Engineer: This site on a bacterial MmcQ-like protein mixes oily side chains with acidic and basic ones, spread over strands and loops. How does a 64-residue minibinder cover such a surface when the charged groups are already comfortable in water?

The target sequence is: MDLQKFRNYCLSKKGVAETFPFDDETLVLKVGSKMFALTNIKKPNLEINLKCDPLMSIDLRREYSSIKPGYHMNKTHWNTIAVDGTVPEDKILFLIDLSYDLVYKGLKKSEKLSLSEL

The starting binder is: MMTYEELKDEFFKAALSLIDIDLEEGLEAARLYRDFEKDGKNNPELRREVEESLAEAQEMLRRQ

Computed backbone of the complex, before any changes:
Amino acid sequence: MDLQKFRNYCLSKKGVAETFPFDDETLVLKVGSKMFALTNIKKPNLEINLKCDPLMSIDLRREYSSIKPGYHMNKTHWNTIAVDGTVPEDKILFLIDLSYDLVYKGLKKSEKLSLSEL
Amino acid sequence: MMTYEELKDEFFKAALSLIDIDLEEGLEAARLYRDFEKDGKNNPELRREVEESLAEAQEMLRRQ
Repeated sequence: MDLQKFRNYCLSKKGVAETFPFDDETLVLKVGSKMFALTNIKKPNLEINLKCDPLMSIDLRREYSSIKPGYHMNKTHWNTIAVDGTVPEDKILFLIDLSYDLVYKGLKKSEKLSLSEL
Repeated sequence: MMTYEELKDEFFKAALSLIDIDLEEGLEAARLYRDFEKDGKNNPELRREVEESLAEAQEMLRRQ
């Protein structure tokens, strides 16, 4: 999995937008008004940040040394995943789906209604 | 006292955490971060604005 595949997969989801709120390298993926994924597009090694249930996060970090507490983010709910081949690609896609779904469920009802009309 | 780079990094972390809990406040902090990255070296006025915004952000995050 590379940066372009990650971006395309995220953008294929309903209501997803890319934004660069801090600089020209920090890519934030959001659904509605909430962030569900973040990466640095100019670093040579892809690392993606995803939101996850705290208990599942603990289990993921035990299973994969390449999954660590979120760098610069709430460490209870965010993981940093080094995309170095040790986590299977289909697992990474599943974790992207989980982050999107978790964040989508937390959106305001009006946002969910607007997105359902897309 | 924090160096320019240390303050910039701490402010990035705070602003990113704010986006997670309060998008509008987080985006305001991100705009100030862009100003600081661009013009913040040897700029006491902008440094003070960032330090104040950082303190406010940390207080908001602490209340979570």

Analyst: We can compare each mutant with the current lead, meaning the best design so far. All the structures and binding effects here are computed, and none is measured.

Engineer: What does A30L do in the binder's second helix?

Analyst: Predicted affinity is far lower. The binder's Ala30 rests against the target's Pro21 and Phe22, and with leucine there the model finds no reliable binding arrangement. Alanine has only a methyl group, so the likely problem is a lack of room.

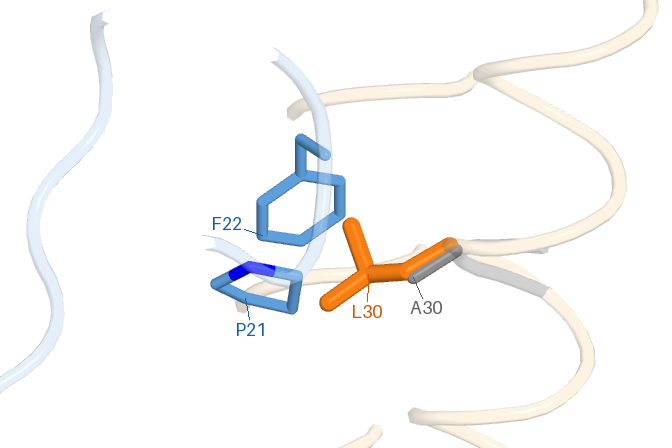
A30L is laid onto the earlier design's pose beside target Pro21 and Phe22, with the old side chain gray, the new one orange and target residues blue. These views use one predicted model apiece and draw its polar contacts as dashes; a bond that most other predictions lack is treated as absent in the text.

Engineer: What about A15L with L16K, in the first helix?

Analyst: That is a large predicted loss. Binder Ala15 touches target Phe22, while binder Leu16 sits among the target's Phe22, Met35, Leu38 and Met73. The mutant cannot be placed with confidence. Burying a lysine charge in that oily patch is probably costly, though the larger side chain at 15 may contribute.

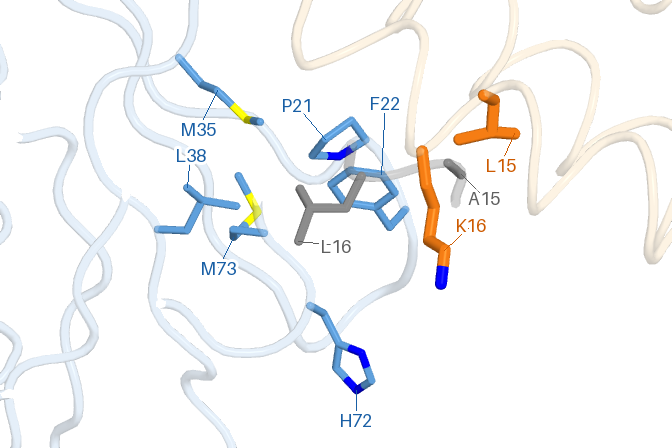
L16K and A15L are shown with target Phe22, Met35, Leu38 and Met73.

Engineer: How does L23E, in the binder's loop, fare with E37K in the second helix?

Analyst: This mutant is predicted to bind far more tightly and becomes the current lead. Binder Glu37 puts a negative charge near target Asp23, whereas Lys37 forms salt bridges with the target's Asp23 and Glu25. Binder Glu23 keeps the leucine's contact with target Ser33 and adds a salt bridge to target Lys30, although binder Ile19 loses target Pro21. Better charge matching is the plausible cause, but neither edit can take the credit alone.

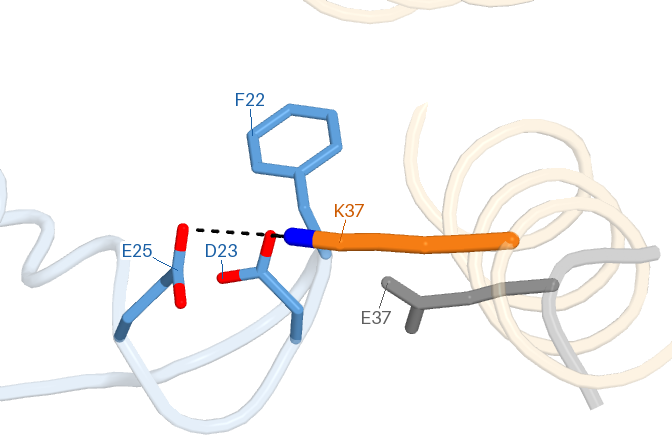
E37K is shown with target Phe22, Asp23 and Glu25.

Engineer: With both carried forward, what happens with F12A?

Analyst: The modelled interaction gets much weaker. Phe12, on the binder's first helix, lies against the target's Phe22, Thr26 and His72. Alanine presumably cannot fill the space the ring occupies, and no dependable pose remains.

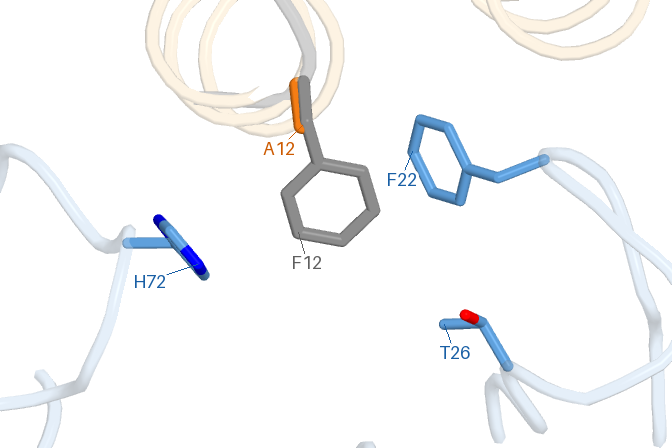
F12A is laid onto the earlier design's pose near target Phe22, Thr26 and His72.

Engineer: And L16N together with R31M?

Analyst: The pair is predicted to be very harmful, leaving the binder's placement uncertain. Binder Arg31, in the second helix, only grazes target Pro21, while binder Leu16 occupies the nonpolar patch. That makes the polar asparagine the likelier culprit, although the two edits are not separated.

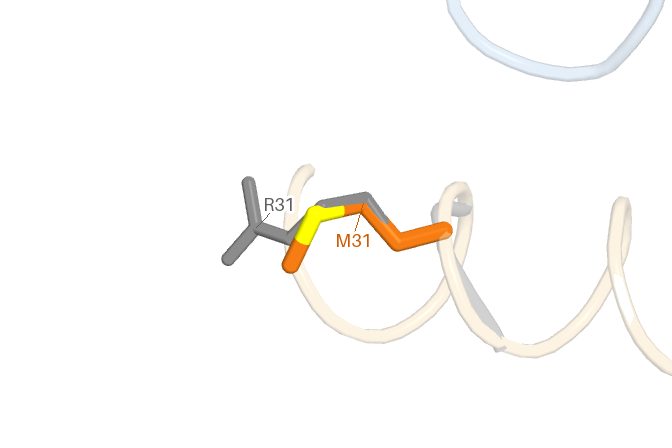
R31M is laid onto the earlier design's pose, with no target residue close enough to draw.

Engineer: Methionine is more flexible than leucine. What does A30M give?

Analyst: It gives a large predicted loss. The alanine's fit against target Pro21 and Phe22 gives way to an unresolved complex. Since a flexible chain fares as badly as a branched one, size seems to be the obstacle.

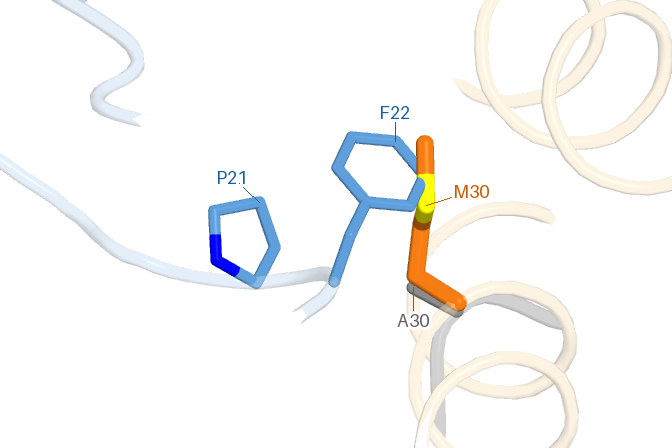
A30M is laid onto the earlier design's pose beside target Pro21 and Phe22.

Engineer: What does D22G do in the binder's loop?

Analyst: Predicted affinity is much higher, so this is now the current lead. Binder Asp22 has no consistent target contact, and Gly22 merely brushes target Lys34. Binder Asp20 gains contact with target Trp78, while binder Glu23 loses both target Lys30 and Ser33. These contacts do not explain so large a gain. Glycine may allow a backbone shape that suits the loop, but that is conjecture.

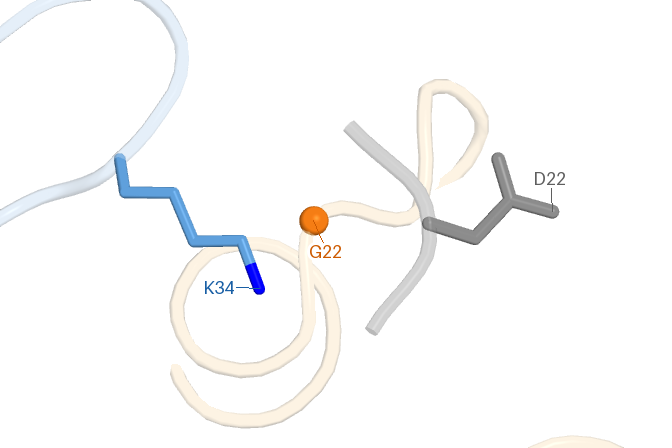
D22G is shown with target Lys34.

Engineer: Keeping the glycine, how does K13E with Y33L compare?

Analyst: It is predicted to bind more weakly. On the binder, position 13 in the first helix still touches target His72, and position 33 in the second still touches target Phe22. Elsewhere, the binder's Phe12, Ala15 and Lys37 lose their links to the target's Thr26, Phe22 and Glu25, respectively. That suggests a shift in seating, which either edit could cause.

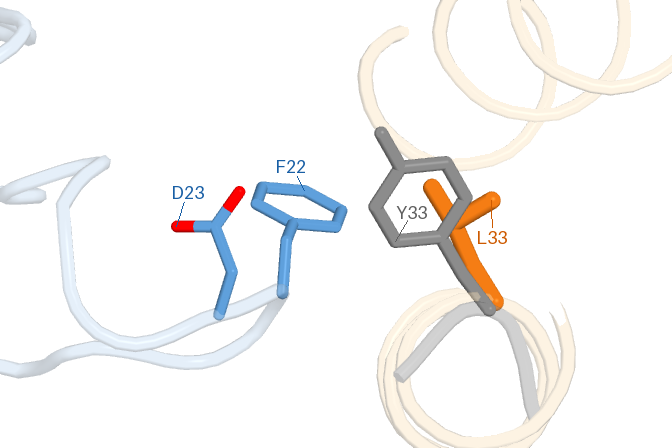
Y33L is shown with target Phe22 and Asp23.

Engineer: What comes of F12G with L16V?

Analyst: Predicted affinity is far lower. The binder's Phe12 and Leu16 both meet target Phe22, and between them cover much of the neighbouring surface. Glycine removes one side chain and valine shortens the other, and no convincing complex emerges. Given F12A, losing the ring could be enough, so valine's own effect is unknown.

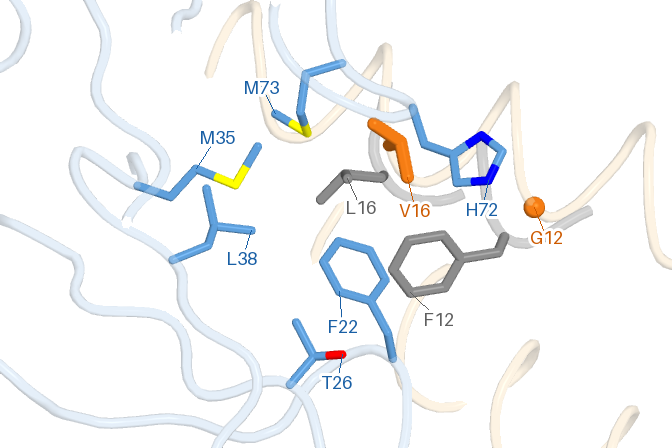
L16V and F12G are shown with target Phe22, Thr26, Met35, Leu38, His72 and Met73.

Engineer: And Y33N with R34V, side by side in the second helix?

Analyst: The modelled interaction becomes far weaker. Binder Tyr33 leans on target Phe22, which asparagine scarcely reaches. Binder Val34 still meets that ring but lacks the arginine's hydrogen bond to the backbone of target Phe20. The salt bridge from binder Lys37 to target Glu25 also disappears. Both reduced ring coverage and lost polar contacts may matter.

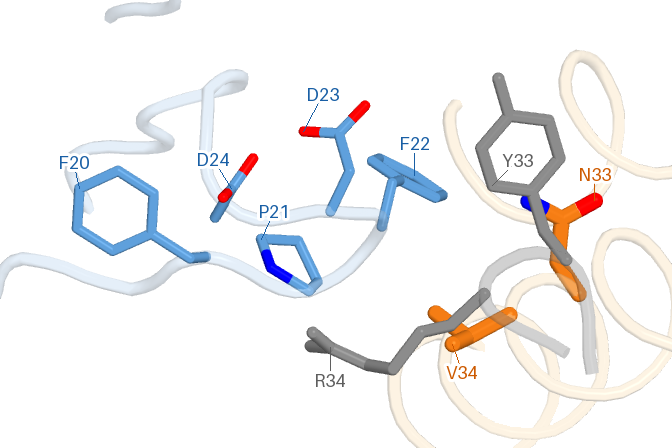
R34V and Y33N are shown with the target loop from Phe20 to Asp24.

Engineer: How about F12M combined with A30L?

Analyst: This mutant is predicted to bind much more weakly. Both original residues touch target Phe22, and the altered binder has no trustworthy placement. A30L alone already gives a large predicted loss, so this says little about methionine at 12.

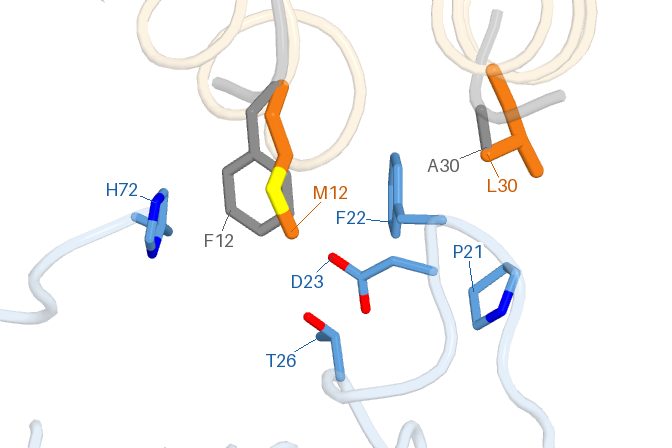
F12M and A30L are shown with target Pro21, Phe22, Thr26 and His72.

Engineer: What about L16Y with D20N, both in the first helix?

Analyst: Together they are predicted to be very harmful. Binder Asp20 has a salt bridge to target Lys51 and a hydrogen bond to target Trp78, and asparagine gives up the charge. Tyrosine brings bulk and a hydroxyl into the oily patch that binder Leu16 fills. Either could be responsible, and the pose is too uncertain to show new contacts.

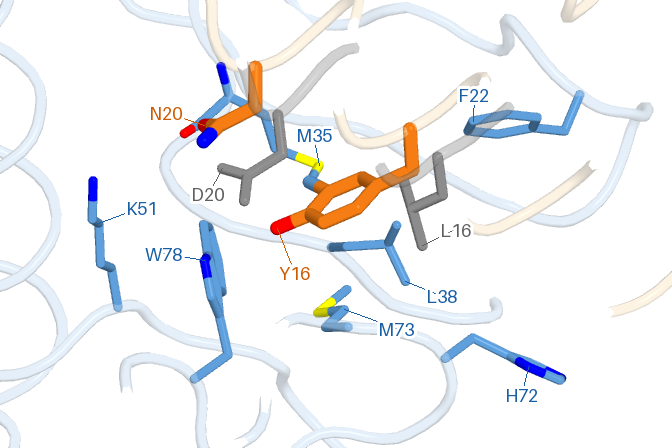
L16Y and D20N are shown with target Phe22, Met35, Leu38, Lys51 and Trp78.

Engineer: What does K37R do?

Analyst: Predicted affinity is lower. Binder Lys37 forms salt bridges with the target's Asp23 and Glu25. Arginine keeps the bridge to Glu25 but only rests against Asp23. Its broad, flat charged group apparently fits this acidic pair less well than lysine's compact tip.

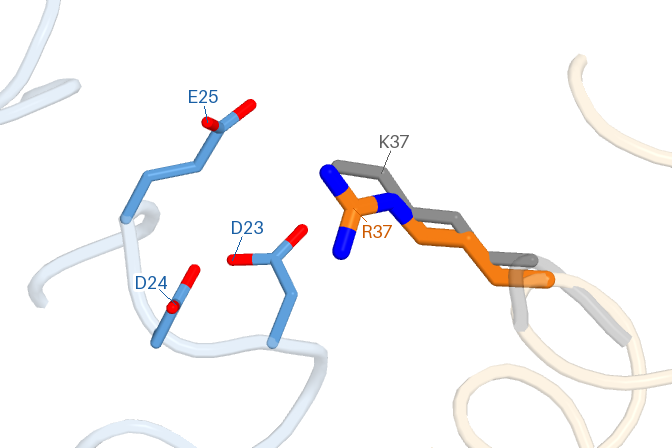
K37R is shown with target Asp23, Asp24 and Glu25.

Engineer: And D9S in the first helix, with L27W in the second?

Analyst: That is a predicted gain, and the mutant becomes the current lead. Binder Leu27 only skims the target's Pro21 and Lys30. Trp27 lies against the target's Thr19, Pro21, Val28 and Lys30, and hydrogen bonds to the backbone of target Ser33. Binder Arg34 gains a hydrogen bond to the backbone of target Asp23, while binder Phe12 loses target Thr26. Position 9 hardly meets target His72 before or after, so the broad indole ring is the likelier contributor, though it is not tested alone.

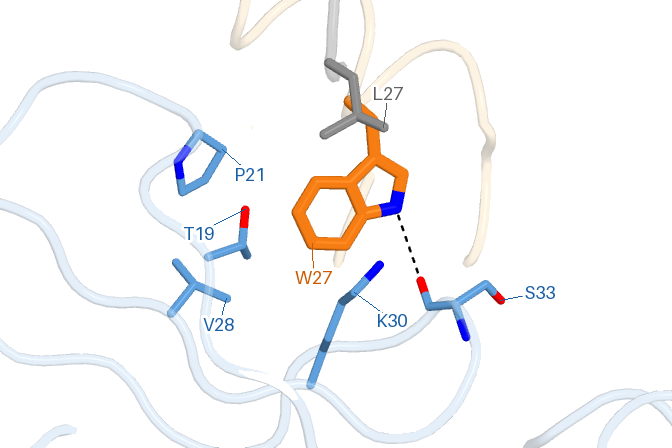
L27W is shown with target Thr19, Pro21, Val28, Lys30 and Ser33.

Engineer: With both retained, what is the effect of D35E?

Analyst: It is predicted to be harmless, with essentially no change, and the current lead stays. Neither acid at this second-helix position keeps contact with the target. Binder Leu16 loses target Leu38 and binder Trp27 loses target Val28, evidently at little cost.

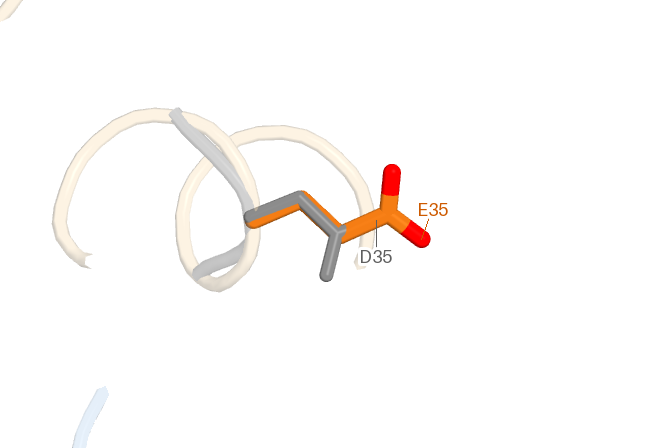
D35E is shown with no target residue close enough to draw.

Engineer: What happens with D20F and Y33L?

Analyst: There is a large predicted loss. Binder Phe20 touches the target's Met35, Asn49 and Trp78, with a backbone hydrogen bond to Trp78, but the aspartate's salt bridge to target Lys51 is gone. Binder Leu33 still meets target Phe22. The binder's Leu16, Ser17 and Trp27 gain contacts, yet its Phe12 loses target His72 and its Leu16 loses target Met35 and Leu38. The lost charge pair and altered seating may outweigh the additions, though Y33L could share the blame.

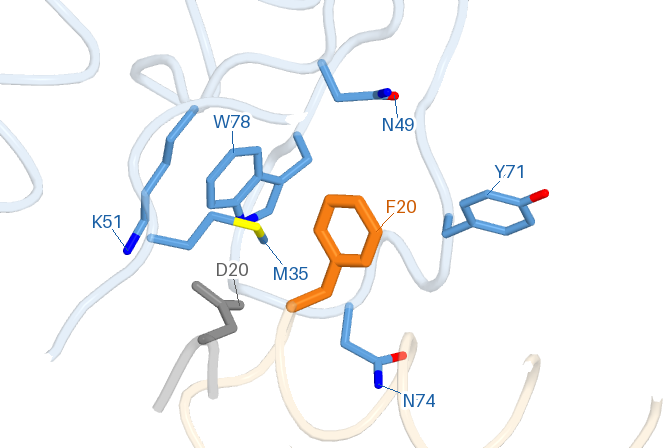
D20F is shown with target Met35, Asn49, Lys51 and Trp78.

Engineer: Which design comes out best overall?

Analyst: The one carrying D9S, D22G, L23E, L27W and E37K. Its predicted affinity is far higher than the starting binder's, and its interface is modelled with confidence.

Its sequence is: MMTYEELKSEFFKAALSLIDIGEEEGWEAARLYRDFKKDGKNNPELRREVEESLAEAQEMLRRQ

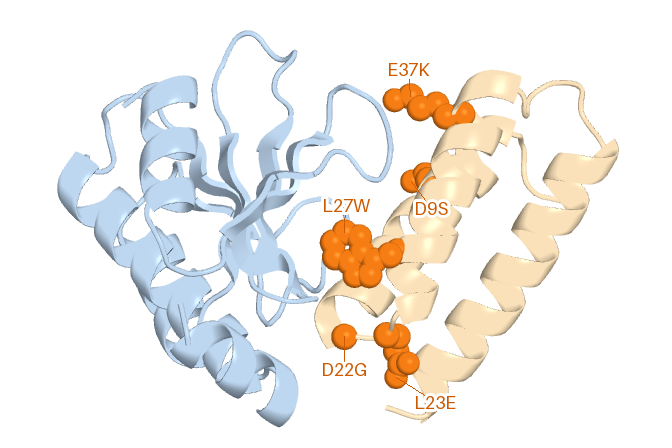
The final complex is shown with the target pale blue, the binder pale orange and the side chains that differ from the start as orange spheres.

Engineer: So what does this target want from a binder?

Analyst: The predictions favor a close nonpolar enclosure for target Phe22, built from the binder's Phe12, Ala15, Leu16, Ile19, Ala30 and Tyr33. They prefer a large ring at 12, leucine at 16 and a very small side chain at 30. Nearby, tryptophan at 27 offers both broad contact and a hydrogen bond.

Around that core, they favor binder Asp20 facing target Lys51 and Trp78, binder Arg34 reaching the target loop's backbone, and binder Lys37 facing target Asp23 and Glu25. Glycine is preferred at binder position 22, for reasons the contacts leave open.

They argue against enlarging 30, stripping the ring from 12 or using arginine at 37. Polar residues at 16, an uncharged residue at 20, an acid at 37 and smaller residues at 33 and 34 also look unfavorable, although that evidence comes only from combined edits.